The target is a valyl-tRNA synthetase sequence from Betaproteobacteria, possibly a single domain of the protein. Its binding site is largely helical, with flanking loops, and mixes hydrophobic side chains with polar and charged ones.

Target sequence: MNRAFLLAVTLAVSAPDVMAQEVSEGVKRACRSTADQTARTIAYAKRAKLDPASQVRKVADSWLEGVQTHMLLSASRADHLSEGELAALGYSYCVERRPTNVR

Starting design, a 76-residue minibinder: SEHEEAVKKIANKWINIIKEIKQEEPDNSKEFFKNLAQHGINEIDIFTSQYGIPEARGESTKELAEVYTKDDDASQ

A model of the two together, with the target as the first chain:
């Protein structure tokens, strides 16, 4: 009948992040946008008979430059990849390689 | 115009991306967010070049270019 112990310390220390981390919506959107645009640019360059590397605009020393470079390499090694397949592999690489300080 | 609206949508997308990542990451690197902003500007420039409409860049592109310099001055 007495509920006085409701003030009992319930300080569950936040468990350290032992569970797999969810990818933030911002990271997913950055990865989706980058992968889709890069794939589109590569597909355009191939249709126009331009060097795809010359058409992709990069930002040096960046996570997303790494994604764009990976997609360019993949496209040069595998001529059969569709634009959608290239975008999908770029997205997966982007999420996998995100900086650890971006969760 | 229709193209100016599309540029505005791209710019706002990247502004929101940057804000969401800032909320998730307690240690902010201005260089990291500058690079994200520049990547968004590159996307806009690809779009405007593809349609031959460089004049459609507009104020939203300027806002994106500066988003990383705005310390959110919850300065108290």
């Amino acid at each position: 009948m007495n509920r006085a112990f409701l003030l009992a310390v319930t300080l569950a220390v936040s468990a350290p992040d032992v569970m797999a981390q969810e990818v933030s919506e911002g990271v997913k959107r950055a990865c989706r946008s980058t992968a889709d645009q890069t794939a589109r640019t590569i597909a355009y360059a191939k249709r126009a008979k331009l060097d795809p590397a010359s058409q992709v605009r990069k930002v040096a020393d960046s996570w997303l430059e790494g994604v764009q470079t990976h997609m360019l390499l993949s496209a040069s090694r595998a001529d059969h990849l569709s634009e959608g397949e290239l975008a999908a592999l770029g997205y997966s690489y982007c999420v996998e390689r995100r900086p650890t300080n971006v969760r | 115009s229709e193209h100016e609206e599309a540029v505005k949508k791209i710019a706002n997308k990247w502004i929101n991306i940057i804000k969401e990542i800032k909320q998730e990451e307690p240690d902010n690197s201005k260089e990291f967010f500058k690079n994200l902003a520049q990547h968004g500007i590159n996307e806009i420039d690809i779009f405007t070049s593809q349609y031959g409409i460089p004049e459609a860049r507009g104020e939203s592109t300027k806002e994106l270019a500066e988003v990383y310099t705005k310390d959110d001055d919850a300065s108290q």

The binder meets the site mainly through its first two helices. Each trial makes two swaps in the parent, the best design so far, and is compared with it. All structures and binding changes here are computed predictions, not experimental observations.

## Trial 1: Two methionines

What do Glu20→Met and Gln38→Met do? In binder helix 1, Glu20 forms a salt bridge with target Arg29 and a hydrogen bond to the Gly26 backbone. Gln38, in helix 2, touches target Val59.

The variant ranks far lower and has no reliable placement on the target. Methionine cannot form the salt bridge, a plausible cost, though either swap could be responsible.

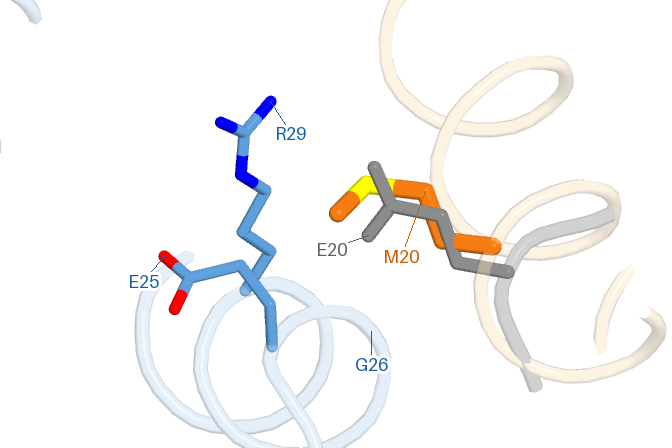
Glu20→Met near target Glu25, Gly26 and Arg29, with the old side chain gray, the new one orange and target residues blue. Only one of the repeated predictions is pictured each time, with dashes for its possible hydrogen bonds; the text follows the consensus of the predictions, so the two can differ.

## Trial 2: A shorter acid

How do Glu20→Asp and Gln38→Phe fare at those same contacts with target Arg29, Gly26 and Val59?

Computed binding goes down sharply. Asp20 keeps the salt bridge but not the backbone hydrogen bond, and Phe38 still touches target Val59. Shorter reach or aromatic bulk may be to blame, but these modest contact changes hardly explain the drop.

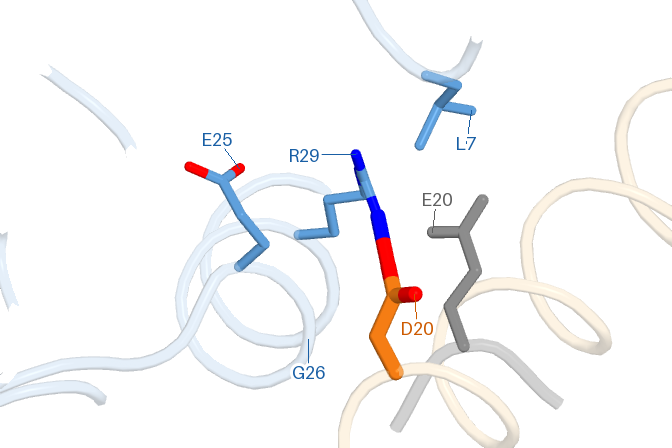
Glu20→Asp beside target Glu25, Gly26 and Arg29.

## Trial 3: Helix 3

Do Thr69→Ser and Ser75→Asn matter? Both sit in binder helix 3, with no lasting target contact.

The design ranks about level with the parent, which stays. Neither new residue engages the target, as might be expected of mild swaps outside the interface.

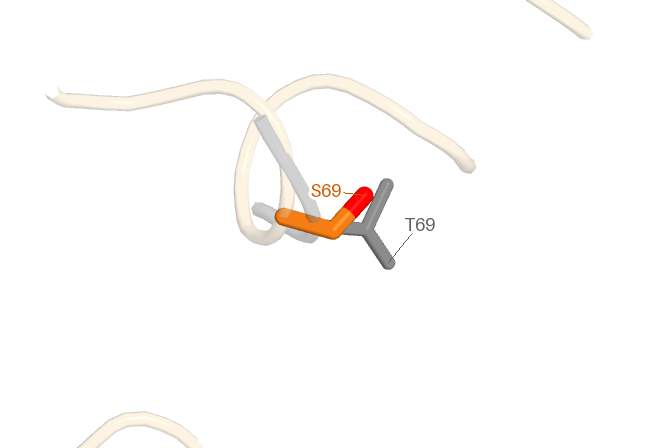
Thr69→Ser, with no target residue near enough to draw.

## Trial 4: Positions 21 and 35

What follows from Ile21→Ala and Asn35→Leu? Ile21 in helix 1 rests against target Gly26 and Val27, and Asn35 in helix 2 against target Val59.

The pair is predicted to destabilize the complex severely, leaving its arrangement uncertain. Alanine probably gives up useful hydrophobic packing, although leucine may contribute to the loss.

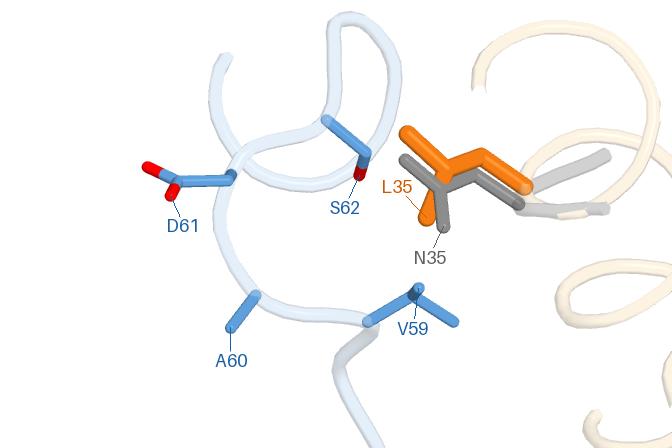
Asn35→Leu, overlaid on the parent's pose, near target Val59, Asp61 and Ser62.

## Trial 5: Around the target's tryptophan

What about Phe32→Met and Leu36→Asp in helix 2? Both original residues touch target Trp63. Phe32 also meets target Pro99 and Val102, and Leu36 meets target Leu64.

These swaps are expected to reduce affinity greatly, and no convincing complex emerges. Removing a ring and pressing a charge against a hydrophobic patch are both likely costs.

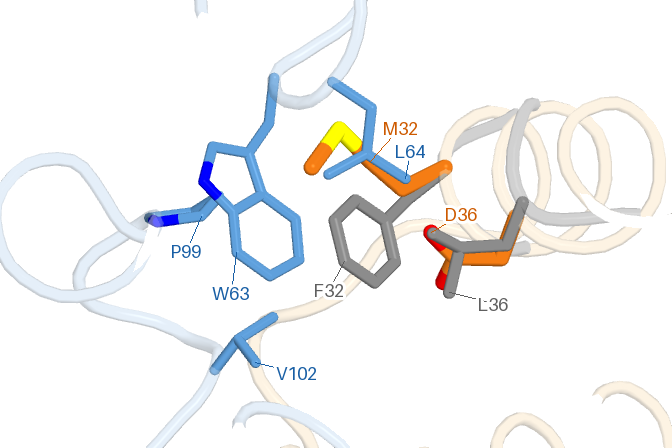
Phe32→Met and Leu36→Asp, overlaid on the parent's pose, with target Trp63, Leu64, Pro99 and Val102.

## Trial 6: Two glutamates

How does the binder respond to Glu25→Asp and Glu43→Gln? Glu25, in the loop after helix 1, touches target Asn101. Glu43, in helix 2, only grazes target Ser33 and Gln37.

The variant ranks higher and becomes the parent, carrying both swaps forward. Asp25 now touches target Val102, while Gln43 lies against target Gln37 with side-chain and backbone hydrogen bonds. Binder His39 gains a hydrogen bond to target Glu65, and Lys13 loses one to target Ser33. A neutral residue may suit position 43, though neither swap is tested alone.

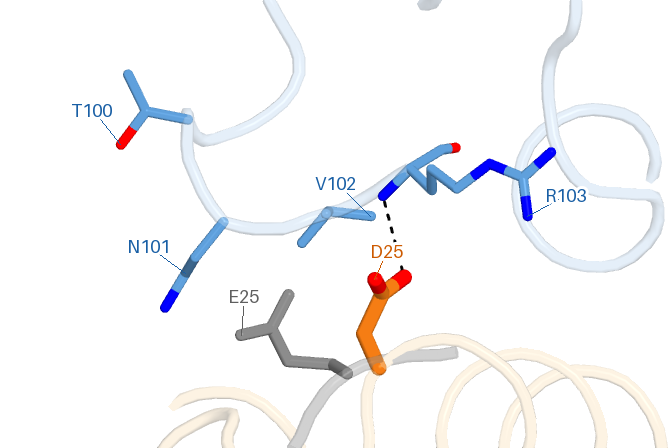
Glu25→Asp beside target Asn101, Val102 and Arg103.

## Trial 7: Lysine and leucine

What happens with Glu20→Lys and Phe32→Leu? Glu20 pairs with target Arg29, and Phe32 contacts target Trp63, Pro99 and Val102.

Computed binding goes down steeply, with no dependable binding position. Lysine probably repels the arginine, and leucine offers less surface than the ring.

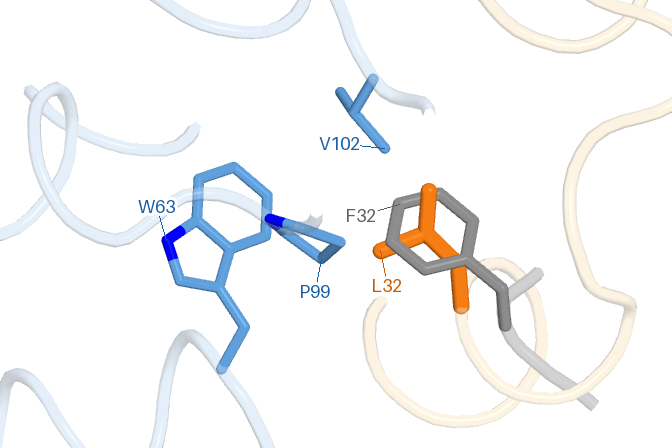
Phe32→Leu, overlaid on the parent's pose, with target Trp63, Pro99 and Val102.

## Trial 8: Two isoleucines

What comes of Ile17→Met and Ile46→Leu? Ile17 in helix 1 touches target Arg29 and Ala30. Ile46 in helix 2 touches target Gln37, Val56 and Arg57.

This design ranks far lower and cannot be placed with confidence. Both replacements are hydrophobic, so isoleucine's branched shape may matter at one or both positions.

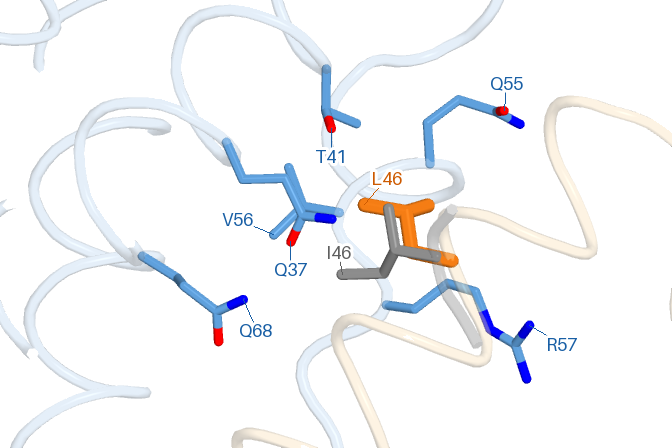
Ile46→Leu, overlaid on the parent's pose, near target Gln37, Thr41, Val56 and Arg57.

## Trial 9: Along helix 2

How do Asn42→Asp and Phe47→Pro compare with the parent? Asn42 hydrogen-bonds to the backbone of target Arg57 and touches target Val59, while Phe47 just brushes target Gln37.

They are predicted to destabilize the complex greatly, and its geometry is unresolved. Aspartate lacks asparagine's side-chain hydrogen-bond donor, and proline may distort the helix.

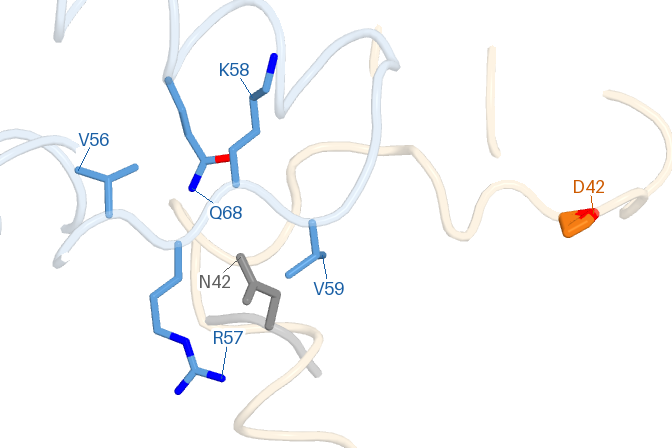
Asn42→Asp, overlaid on the parent's pose, near target Arg57, Lys58 and Val59.

## Trial 10: A hydroxyl and a shorter amide

What is the effect of Phe32→Tyr and Gln43→Asn? Phe32 sits against target Trp63, Pro99 and Val102, and Gln43 hydrogen-bonds to target Gln37.

The variant ranks far lower, without a trustworthy pose. The hydroxyl may fit the hydrophobic patch poorly, or asparagine may be too short to lie along target Gln37.

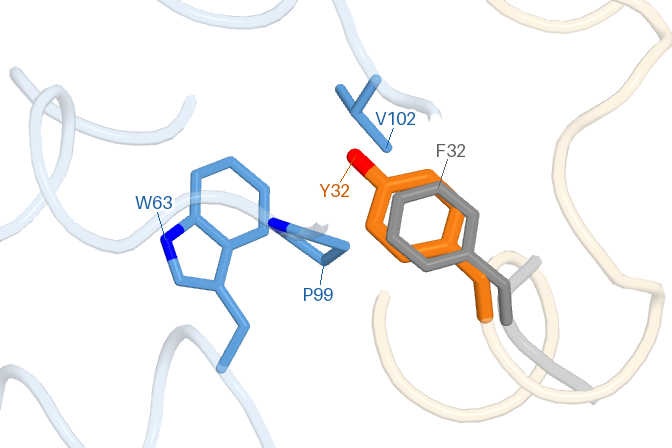
Phe32→Tyr, overlaid on the parent's pose, with target Trp63, Pro99 and Val102.

## Trial 11: Arginine and tyrosine

What do Glu24→Arg and Gln43→Tyr bring? Glu24 ends helix 1 and touches target Ser24, while Gln43 engages target Gln37.

The pair is expected to reduce affinity sharply, and where the binder sits becomes unclear. A rigid ring could crowd position 43, and the charge reversal may be unwelcome near target Arg103.

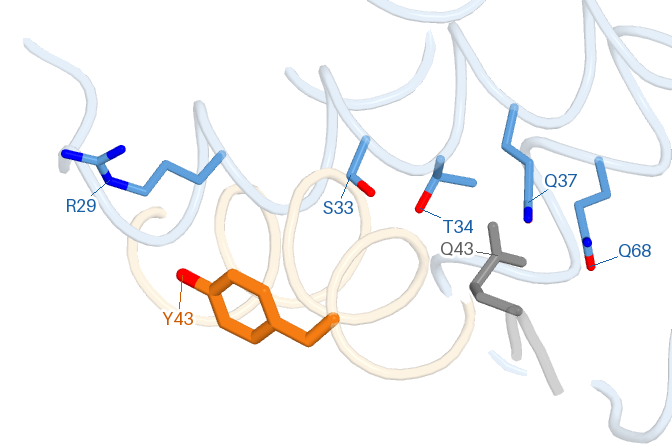
Gln43→Tyr, overlaid on the parent's pose, near target Ser33, Thr34, Gln37 and Gln68.

## Trial 12: Positions 25 and 43

How do Asp25→Asn and Gln43→Met fare? Asp25 touches target Val102, and Gln43 both packs against and hydrogen-bonds to target Gln37.

Computed binding goes up, and the parent takes on both swaps. Asn25 keeps its contact and adds a hydrogen bond to the backbone of target Arg103. Met43 retains the packing and backbone hydrogen bond with target Gln37, so the side-chain bond appears dispensable. Binder Ile46 also reaches target Thr41, while Phe32 loses target Pro99. The loop's new bond or methionine's flexible, nonpolar chain could explain the gain.

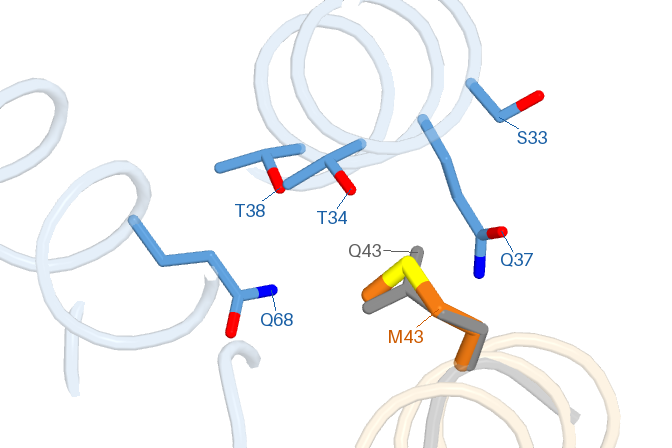
Gln43→Met near target Ser33, Thr34, Gln37 and Thr38.

## Trial 13: Where helices 2 and 3 meet

What about Gln50→Met and Pro54→Ile? Gln50 in helix 2 hydrogen-bonds to target Thr41 and touches target Tyr44. Pro54 in helix 3 has no regular target contact.

The design ranks far lower, with no credible docking arrangement. Methionine gives up the amide's hydrogen bonding, and losing proline may alter the binder's own shape.

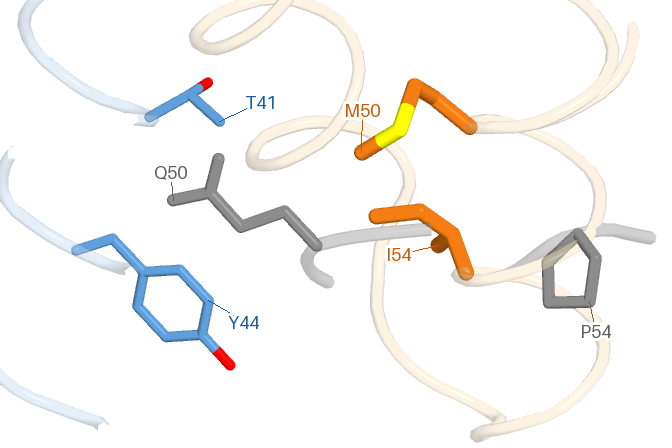
Gln50→Met and Pro54→Ile, overlaid on the parent's pose, with target Thr41 and Tyr44.

## Trial 14: Positions 35 and 68

What changes with Asn35→Glu and Tyr68→Phe? Asn35 now touches target Ser62, while Tyr68 in helix 3 makes no persistent target contact.

Computed binding is about unchanged, and the parent stays. Glu35 keeps the same contact and Phe68 gains none. Binder Leu36 picks up target Leu64, and Asn42 hydrogen-bonds to target Glu65, without evident benefit.

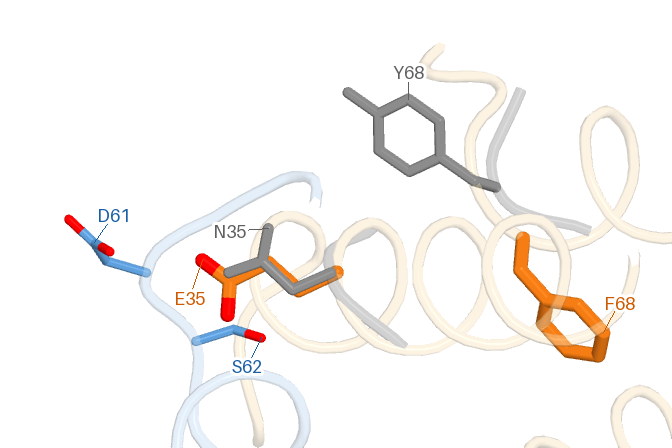
Asn35→Glu and Tyr68→Phe, with target Asp61 and Ser62.

## Trial 15: Longer side chains in helix 2

And Asn35→Glu with Asp45→Glu? Asn35 touches target Ser62, and Asp45 forms a salt bridge with target Arg57.

The two designs rank about equally, so neither swap is kept. Both contacts survive, suggesting that the flexible arginine accommodates either length of acid.

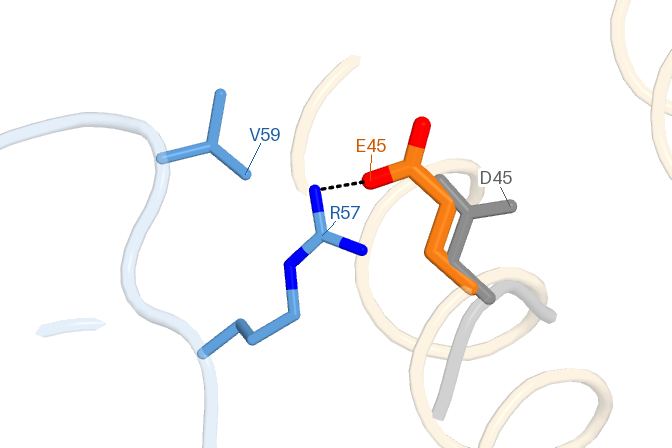
Asp45→Glu beside target Arg57 and Val59.

## Trial 16: Moving charges

What results from Lys13→Ala and Gln50→Glu? Lys13 in helix 1 only skims target Arg29 and Ser33, while Gln50 contacts target Thr41 and Tyr44.

The swaps are predicted to destabilize the complex strongly. Ala13 has no lasting contact, and Glu50 trades its partners for a salt bridge with target Arg40. The binder shifts, and Ile46 loses target Val56. The new charge pair may pull the helix out of place, though alanine could also contribute.

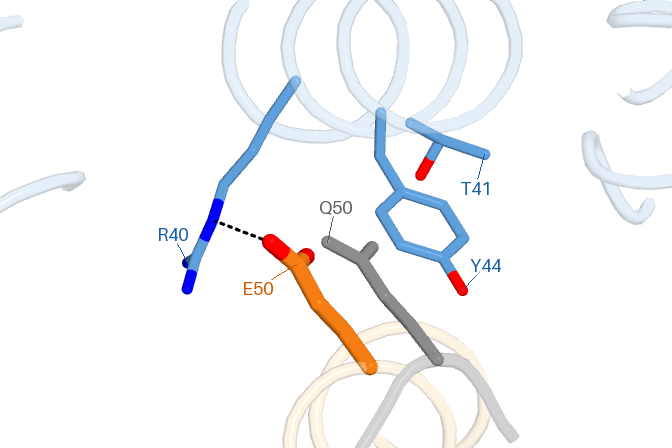
Gln50→Glu near target Arg40, Thr41 and Tyr44.

## Trial 17: Arginine and proline

How do Glu24→Arg and Leu36→Pro perform? Glu24 touches target Ser24 and now forms a salt bridge with target Arg103. Leu36 rests on target Trp63.

Computed binding goes down heavily, and no clear pose remains. Arginine probably repels target Arg103, while proline may disrupt helix 2.

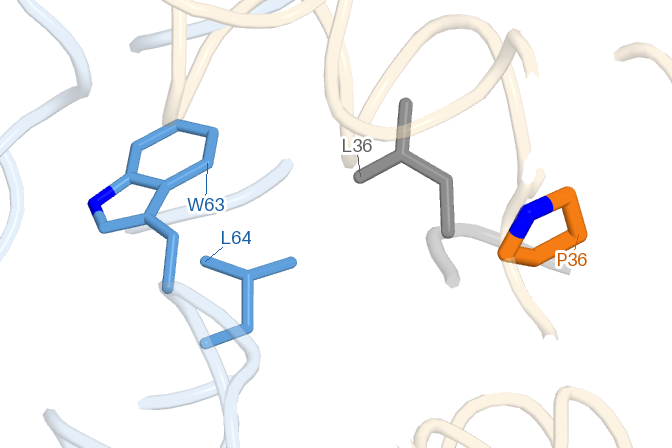
Leu36→Pro, overlaid on the parent's pose, with target Trp63 and Leu64.

## Trial 18: The acids of helix 1

What follows from Glu20→Lys and Glu24→Gln? These glutamates pair with target Arg29 and Arg103, respectively.

The variant ranks far lower, and its placement is uncertain. Neither replacement can form those salt bridges, which likely explains the loss.

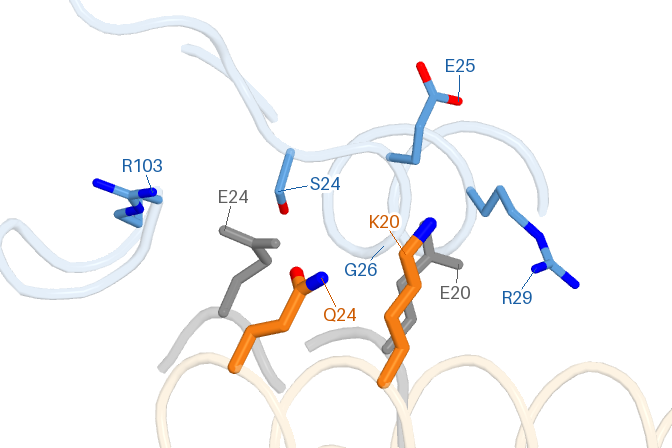
Glu20→Lys and Glu24→Gln, overlaid on the parent's pose, near target Ser24, Gly26, Arg29 and Arg103.

## Trial 19: Threonine and tryptophan

What do Ile17→Thr and Leu36→Trp do? Ile17 lies against target Arg29 and Ala30, and Leu36 against target Trp63.

They are expected to reduce affinity greatly, and no reliable complex is found. Threonine keeps the branching but loses hydrophobic surface, while tryptophan may be too bulky.

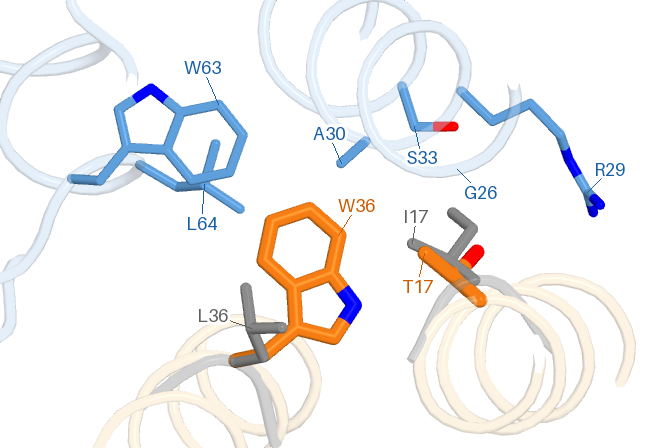
Leu36→Trp and Ile17→Thr, overlaid on the parent's pose, near target Arg29, Ala30, Trp63 and Leu64.

## What this target wants

The best design comes from trial 12 and differs from the start by Glu25→Asn and Glu43→Met. It ranks far higher than the start, and its interface is predicted with confidence.

Final design: SEHEEAVKKIANKWINIIKEIKQENPDNSKEFFKNLAQHGINMIDIFTSQYGIPEARGESTKELAEVYTKDDDASQ

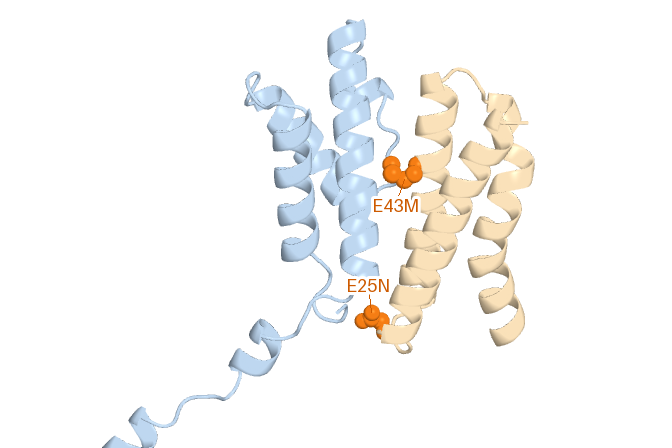
The final complex, with the target pale blue, the binder pale orange and the changed side chains as orange spheres.

The predictions favor closely fitted hydrophobic side chains: binder Trp14, Ile17 and Ile21 along the target helix around Ala30, Phe32 and Leu36 against target Trp63, and Ile46 by target Thr41 and Val56. Around them, they favor acids at binder positions 20, 24 and 45, facing target Arg29, Arg103 and Arg57. Position 45 accepts either acid, and position 35 accepts asparagine or glutamate.

Neutral residues are favored elsewhere: binder Asn25 by the target's C-terminal loop, a long, flexible Met43 against target Gln37, and amides at 42 and 50 for hydrogen bonds to the target's Arg57 backbone and Thr41. Binder Asn28 and His39, which like Trp14 are never swapped, add hydrogen bonds to target Asn101 and to target Thr34 and Glu65, respectively.

The predictions argue against positive charges facing the target's arginines, prolines in helix 2, acids at binder positions 36, 42 and 50, and even modest reshaping of the hydrophobic contacts. Because every swap comes with a partner, these lessons about single positions remain inferences.